The starting design is a 63-residue minibinder with three helices, and its target is a RelA/SpoT domain-containing protein from Cyanophyceae.

Target: MTWVEPKSSKKAVSRAGDKLINSDSSEEEKLESLDIVSNWRSSYTFTLHIIASLLRSKVKNVEKNAIITQRLKRIPSILAKLKRLPNMRLQTMQDIGGCRVVLSDVKKVHALRDLLLASKTKNELVKQDDYIENPKDSGYRGIHLIYKYKGKKDNIYNGYTVEIQVRTKIQHSWATAVEVVGVVVNM

Starting binder: SKKEKLEKLMDILQEIPDKFDKDGNGSNDDFVEWLKKNQHKLSPGLSEEEIEFIIKIIIKIFQ

The two are predicted to dock like this:
């Protein structure tokens, strides 16, 4: 059994994303585009597996029983993000593969961040956002890191990104509360 | 509007969770206990019933 491989060019992936969010697209165009987007999304599974495995090995050094989750961004969420950010192309979306670590306190959050930054890995840190130091307007707090996968020369997954979110339990619960209250109020 | 008043409630609450993370000794239960003891002090322009509803949602999420 092998990992899902991307079947479409990056240009085709971005066009498929655009067609899915365009109200003028035909049903047939939307079905074809959904297949392309679904394949592209699923092709992140390899990179997510590799990065999540590395993350788990480092988390053990910080908090033995920490909660670690991994996911592929749901297709409705991918489409919502493309609608919200009209200049974003699907091929450049960096959080299709995501990991989250929930730790007991802020000192451990910073310790894990520092441990990851000090790690000797081929993968490239391409972005760091410190929302503990600079919270979002919603009160969201956490550390976001984006790593780019770098394997052997010509590896088909080279350049795939995974977002790592590091939060305390309280920060995670607050983020959930903001989301749920927002849904309830908009009903 | 009701939406604006609810946003004001969340703005009031957004800094309280940090106090429980500050020294590494806080927990979700400590925040929930604080909410239960202090919700009567919250004055975002909502009725007591509206405040209680949102606080119950928050408590369920933290538990």
């Amino acid at each position: 059994m092998t990992w899902v491989e991307p079947k479409s060019s990056k240009k085709a992936v971005s066009r498929a994303g655009d067609k899915l969010i365009n109200s003028d697209s035909s049903e047939e165009e939307k079905l074809e585009s959904l297949d392309i987007v679904s394949n592209w999304r699923s092709s992140y599974t390899f990179t997510l597996h590799i990065i999540a495995s590395l993350l788990r090995s480092k988390v053990k050094n910080v908090e033995k029983n920490a909660i670690i989750t991994q996911r592929l961004k749901r297709i409705p969420s991918i489409l919502a993000k493309l609608k919200r950010l009209p200049n974003m192309r699907l091929q450049t979306m960096q959080d299709i593969g995501g990991c989250r670590v929930v730790l007991s306190d802020v000192k451990k959050v910073h310790a894990l961040r520092d441990l990851l930054l000090a790690s000797k890995t081929k993968n490239e840190l391409v972005k760091q956002d410190d929302y503990i130091e600079n919270p979002k307007d919603s009160g969201y707090r956490g550390i976001h890191l984006i790593y780019k996968y770098k394997g052997k020369k010509d590896n088909i997954y080279n350049g795939y990104t995974v977002e790592i979110q590091v939060r305390t339990k309280i920060q995670h619960s607050w983020a959930t509360a903001v989301e749920v209250v927002g849904v309830v109020v908009n009903m | 509007s009701k939406k604006e008043k609810l946003e004001k409630l969340m703005d009031i609450l957004q800094e309280i969770p940090d106090k429980f993370d500050k020294d590494g000794n806080g927990s979700n239960d400590d925040f929930v206990e604080w909410l239960k003891k202090n919700q009567h002090k919250l004055s975002p322009g909502l009725s007591e019933e509206e405040i209680e509803f949102i606080i119950k949602i928050i408590i369920k999420i933290f538990q």

The binder's first and third helices lie against a largely hydrophobic target helix running from K169 to N186. Along the polar edge, binder D18 forms a salt bridge with target R141, while binder D21 and N28 hydrogen-bond to target T168 and S173. Every effect below rests on a model's assessment of the interface, so structures and outcomes alike are computed, not measured.

## Variant 1: I58F

Is I58F predicted to bind more tightly or loosely than the start?

Result: More tightly. In the binder's third helix, I58 only grazes target A177 and V181. Phenylalanine packs against both and reaches W174, probably filling spare hydrophobic space, although binder M10 loses its packing. This becomes the current lead.

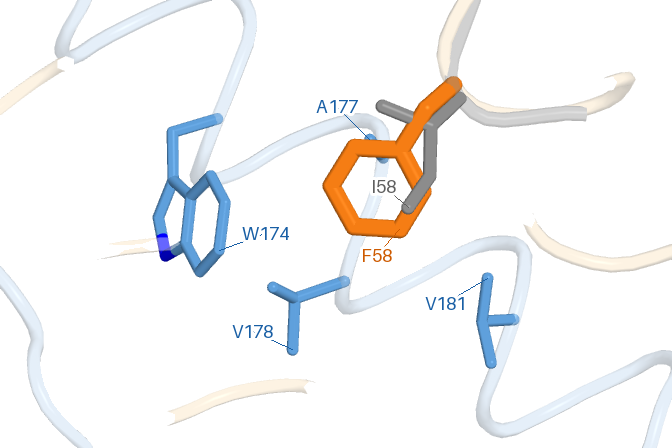
I58F beside target W174, A177, V178 and V181, with the old side chain gray, the new one orange and the target blue. The close-ups each come from a single predicted structure, whose polar contacts are dashed; only those that persist from model to model count as bonds in the text.

## Variant 2: D21E+F53E+F58V+I61V

Does this combination weaken or strengthen the predicted grip?

Result: It weakens it greatly. Binder E21 keeps the hydrogen bond to target T168, and V61 keeps its contacts. But E53 scarcely reaches target V184, and V58 gives up W174 and V181. Thinner hydrophobic packing is a plausible cause, though no substitution is isolated.

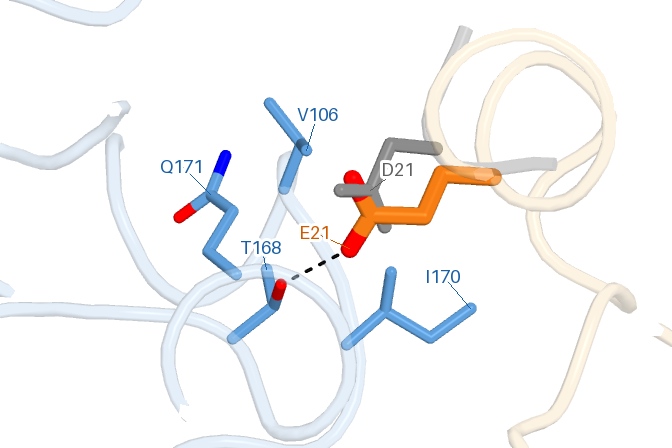
D21E with target V106, T168, I170 and Q171.

## Variant 3: D18A

What does D18A do to predicted affinity?

Result: It increases. Alanine gives up the salt bridge to target R141 but packs against it. Nearby in the binder's first helix, E15 takes over the bridge and Q14 gains a backbone hydrogen bond to R141, which may compensate. D18A joins the current lead.

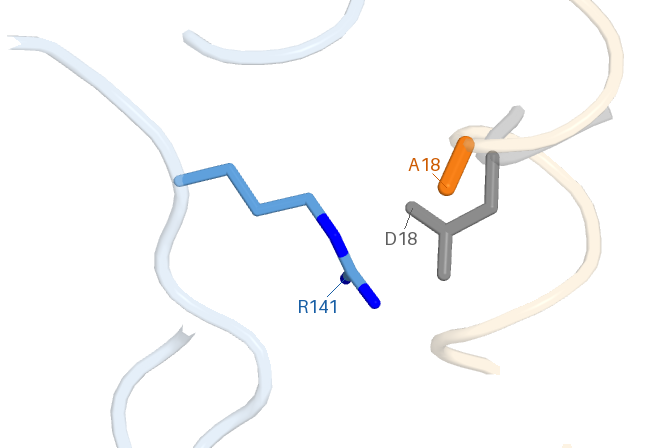
D18A next to target R141.

## Variant 4: E7K

Is predicted binding preserved with E7K?

Result: No, it is sharply reduced. Binder E7 has no steady target contact, and lysine only brushes target V185. Yet the pose shifts, and binder L13 loses target W174 while Q14 loses G139 and R141. Contacts at position 7 don't explain why.

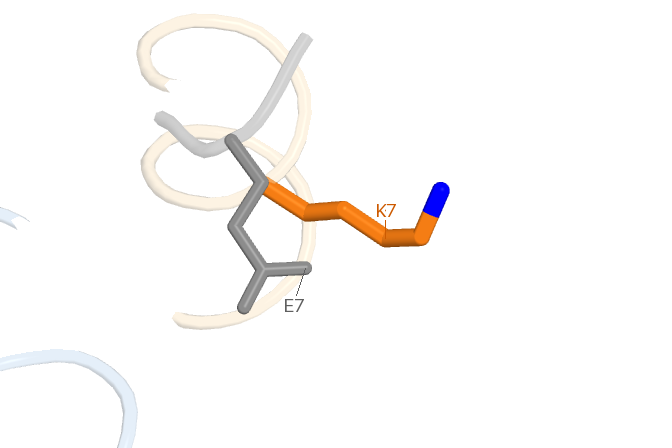
E7K, with the old binder laid onto the new pose and no target residue close enough to draw.

## Variant 5: K2M+A18D+D29E+I61V

True or false: this variant and the current lead are predicted to bind about equally?

Result: False; the variant is far worse. Binder positions 2 and 29 make no steady contact before or after, and V61 keeps isoleucine's partners. D18 regains its bridge to target R141, but E15 loses its own and L13 leaves target W174. The cause remains unclear.

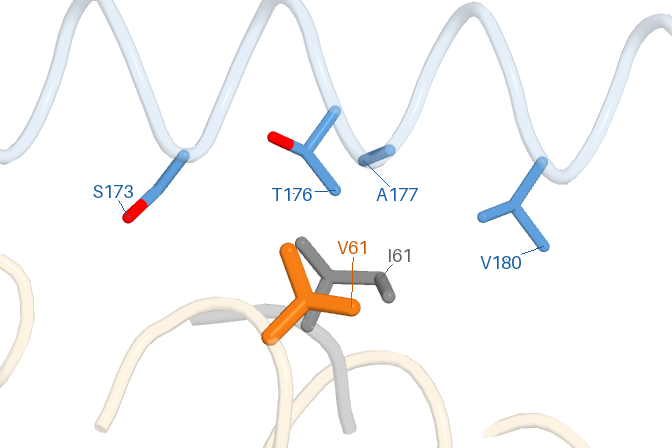
I61V against target S173, T176, A177 and V180.

## Variant 6: L6Y+M10I+Q14S+A18D

Is this variant a tighter or looser binder in the model?

Result: Tighter. All four substitutions lie in the binder's first helix. I10 packs against target W174 and V178, which methionine only skimmed. Y6 retains target V185, and S14 keeps W174 and the backbone hydrogen bond to R141. D18 now bridges to R141 alongside E15.

Better packing and paired charges may both help, but credit belongs to the set, and all four enter the current lead.

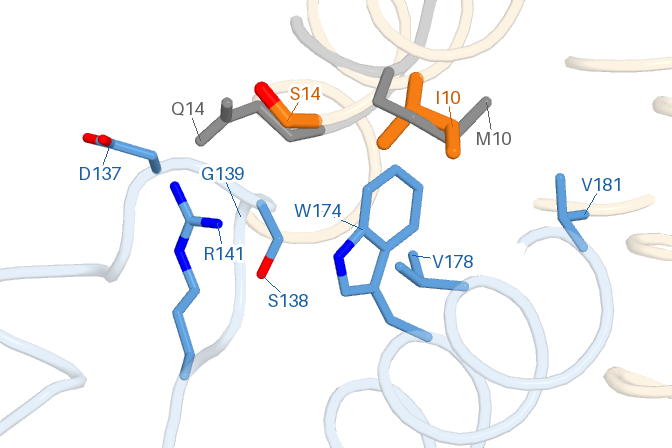
Q14S and M10I near target G139, R141, W174, V178 and V181.

## Variant 7: D21N

Does D21N strengthen or weaken the modelled grip?

Result: It weakens it severely, leaving no reliable pose. Binder D21 hydrogen-bonds to target T168 and rests against V106 and I170. Asparagine is similar in size but neutral, with a donor replacing one acceptor, so aspartate's charge or bonding pattern probably matters.

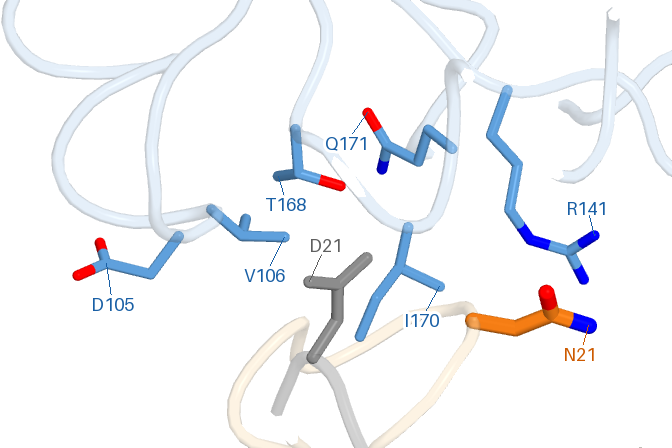
D21N overlaid on the earlier pose, near target V106, T168 and I170.

## Variant 8: K3Y+Y6D+S27T+I61N

How does predicted affinity respond to these substitutions?

Result: It falls steeply, and the model cannot place the binder confidently. Binder K3 and S27 are peripheral, whereas Y6 covers target V185 and I61 meets S173, T176 and A177. Making those two packing residues small and polar may be responsible.

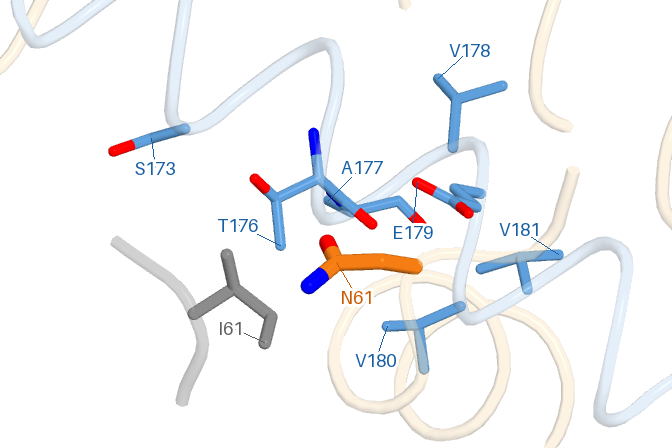
I61N overlaid on the earlier pose, beside target S173, T176 and A177.

## Variant 9: G26P

Does predicted binding survive G26P?

Result: No, it drops sharply, with no dependable pose. G26 sits in a binder loop and makes only slight contact with target I170. Proline forbids many backbone shapes open to glycine, so it may distort the loop between binder D21 and N28.

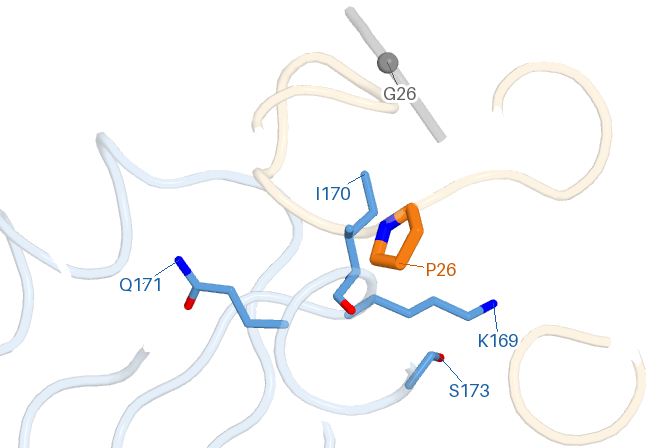
G26P overlaid on the earlier pose, near target K169, I170 and S173.

## Variant 10: I57Y

True or false: I57Y leaves predicted binding about the same?

Result: False; it is much worse. Binder I57 fits against target V180 and V181, while tyrosine meets V184 instead. The pose shifts, costing binder S14 and E15 their links to target R141. The ring is probably too bulky here.

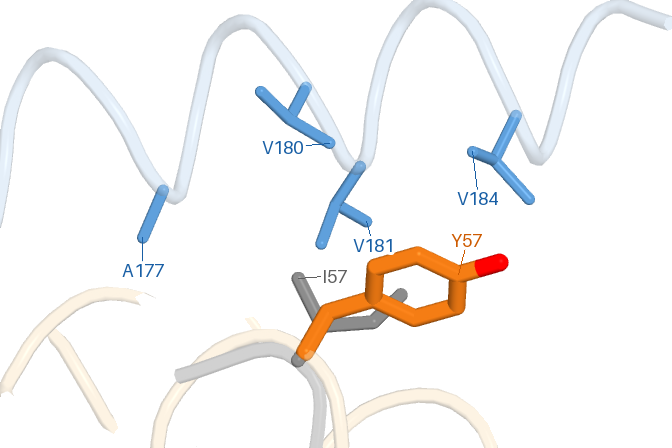
I57Y with target A177, V180, V181 and V184.

## Variant 11: F62N

Is F62N expected to bind more tightly or loosely?

Result: Far more loosely, with its placement uncertain. F62, near the end of the binder's third helix, lies against target S173 and W174. A small polar amide presumably cannot replace that broad nonpolar face.

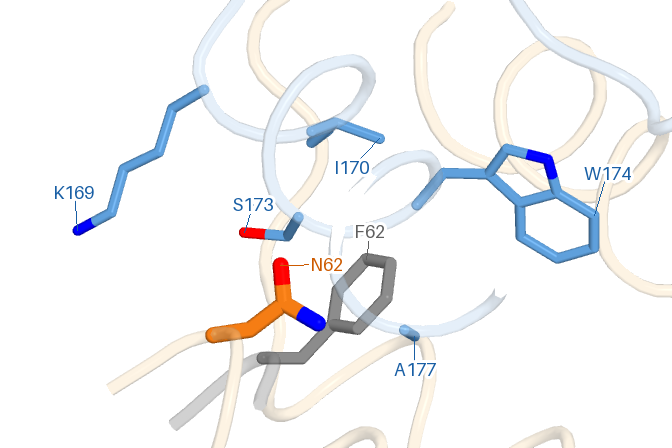
F62N overlaid on the earlier pose, beside target S173 and W174.

## Variant 12: L13I+S14G+D18E+I54V

Is the predicted grip weaker or stronger with these changes?

Result: Much weaker. Binder E18 still bridges to target R141, and V54 still meets V181. However, binder positions 13, 14 and 17 lose most or all of their packing on target W174, and E15 loses its bridge. Uncovering the tryptophan may explain the drop, and glycine could also loosen the helix.

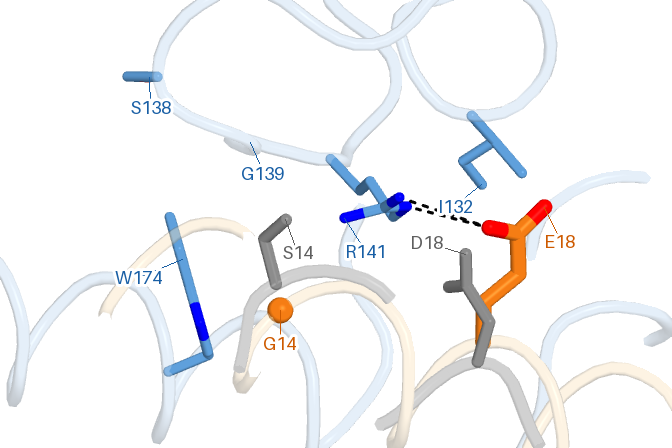
S14G and D18E near target G139, R141 and W174.

## Variant 13: E15D+D21N+N28M+I54M

What is the effect on computed affinity?

Result: A large decrease, with no trustworthy pose. The substitutions alter the binder's polar links to target R141, T168 and S173, and its packing on V181. D21N alone already costs the pose, so the other three cannot be judged.

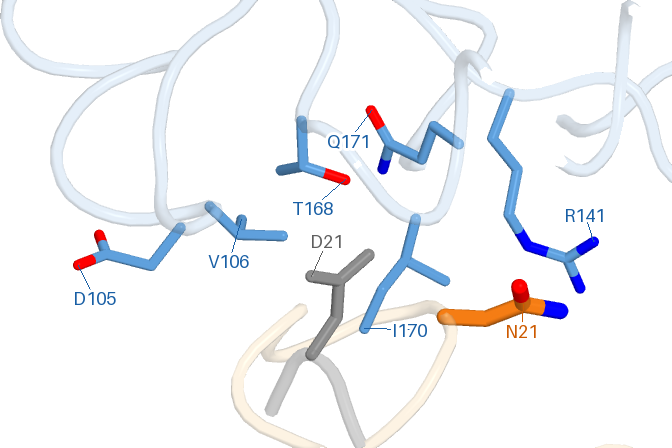
D21N in this variant, overlaid on the earlier pose near target V106, T168 and I170.

## Variant 14: L13Y+E15L+I57T+F58A

Is modelled binding maintained in this variant?

Result: No, it is greatly reduced, and no convincing pose emerges. Binder L13, I57 and F58 together cover target W174, A177, V180 and V181, while E15 pairs with R141. Packing and charge change together, so blame cannot be assigned.

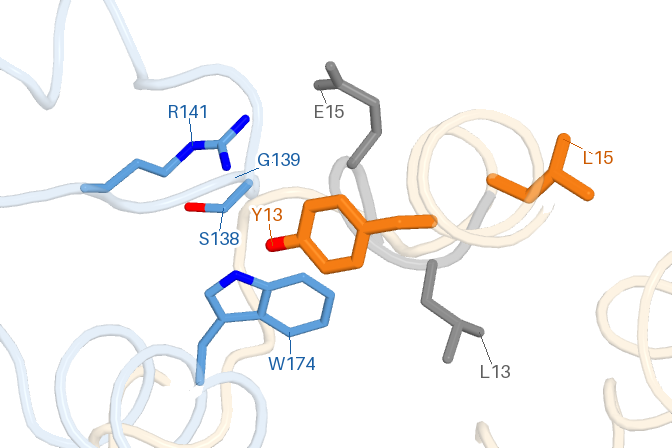
L13Y and E15L overlaid on the earlier pose, near target G139, R141 and W174.

## Variant 15: L13Y

True or false: L13Y alone roughly matches the current lead in predicted binding?

Result: False; it is far worse and lacks a reliable pose. Binder L13 nestles against target W174. With isoleucine making poorer contact in variant 12, the site seems to suit leucine's shape, and tyrosine may crowd it.

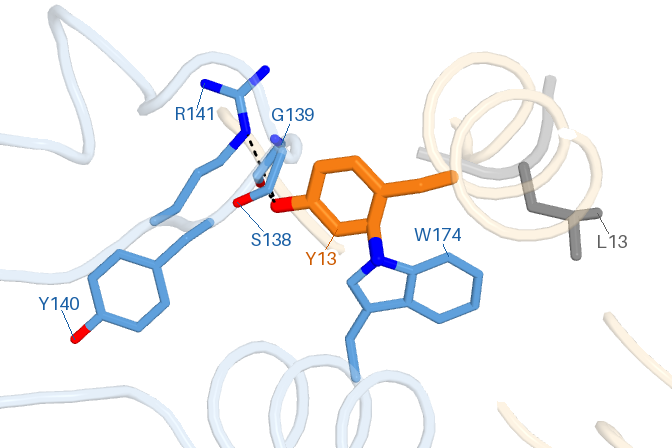
L13Y beside target G139, Y140, R141 and W174.

## Variant 16: Y6W+I10L+D21Y+S27L

Does the model make this a tighter or looser binder?

Result: Much looser, with no settled placement. Binder positions 6 and 10, which cover target V185, W174 and V178, keep nonpolar surfaces, and S27 is marginal. Replacing D21 at target T168 is a likely contributor, given variant 7.

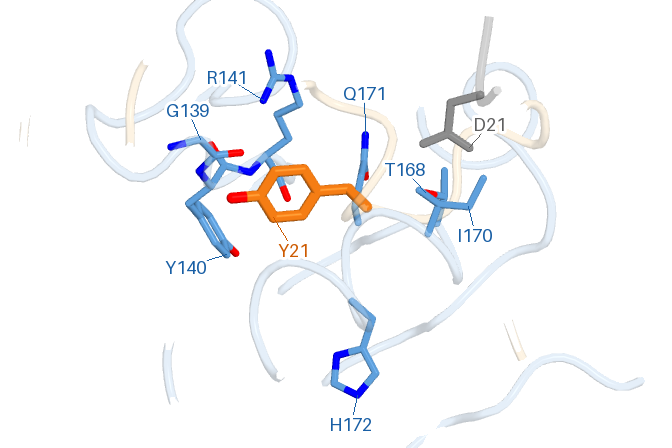
D21Y overlaid on the earlier pose, near target R141, T168 and I170.

## Variant 17: E15K

Does E15K weaken or strengthen the expected grip?

Result: It weakens it drastically, and the pose becomes uncertain. Binder E15 forms a salt bridge with target R141. Lysine reverses the charge, probably turning attraction into repulsion.

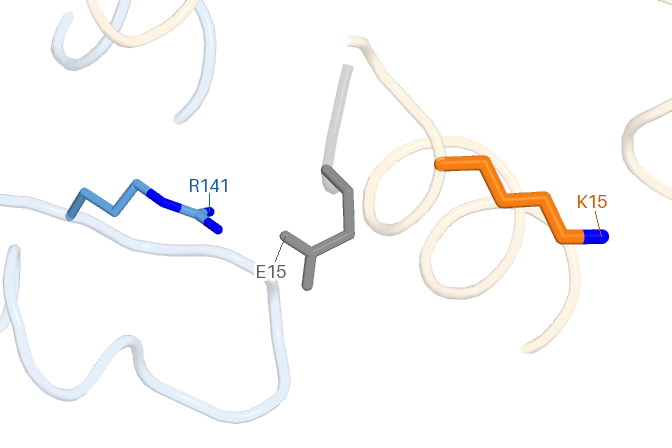
E15K overlaid on the earlier pose, beside target R141.

## Variant 18: N28I

How does N28I affect predicted affinity?

Result: It decreases greatly, leaving no credible pose. In the binder's second helix, N28 rests against target K169 and hydrogen-bonds to S173. Isoleucine's side chain cannot make that bond, which probably helps position the binder.

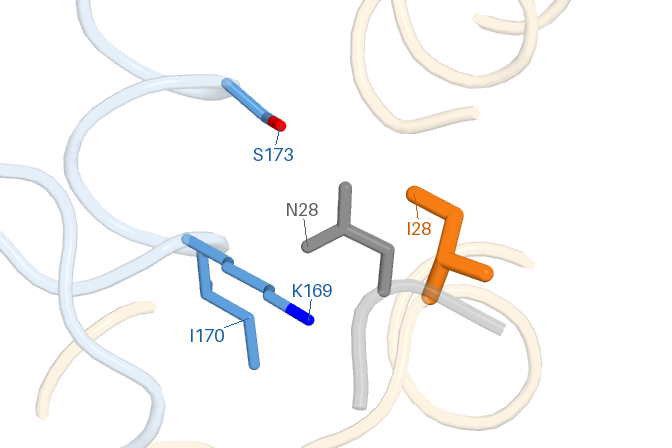
N28I with target K169, I170 and S173.

## What the target wants

The best design is variant 6, predicted to bind far better than the start, with a confidently modelled interface. It carries L6Y+M10I+Q14S+I58F, with D18 restored.

Final binder: SKKEKYEKLIDILSEIPDKFDKDGNGSNDDFVEWLKKNQHKLSPGLSEEEIEFIIKIFIKIFQ

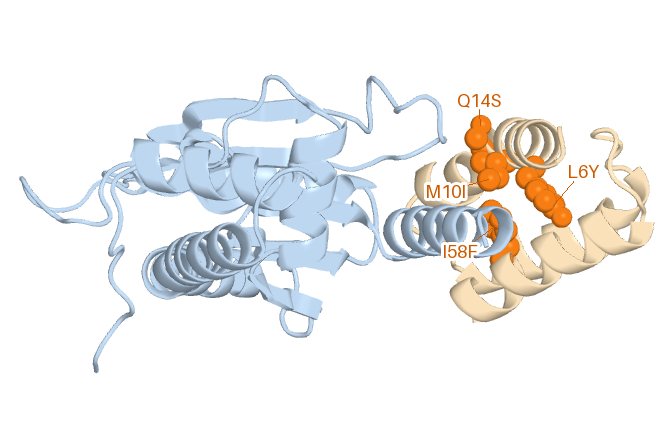
The final complex, with the target pale blue, the binder pale orange and side chains that differ from the start as orange spheres.

The predictions favor well-fitted hydrophobic cover for the target helix. Binder I10, L13, P17, F58 and F62 surround target W174, while Y6, F53, I54, I57 and I61 cover the stretch from S173 to V185. Size preferences are local: phenylalanine suits binder positions 58 and 62, but leucine at 13 and isoleucine at 57 fare far better than tyrosine.

At the polar edge, they favor an acid at binder position 15 facing target R141, aspartate at 21 for T168 and asparagine at 28 for S173. Position 18 is more flexible, with both alanine and aspartate appearing in leads.

The models argue against lysine at binder positions 7 and 15, proline at loop position 26, and small polar replacements for the packing side chains.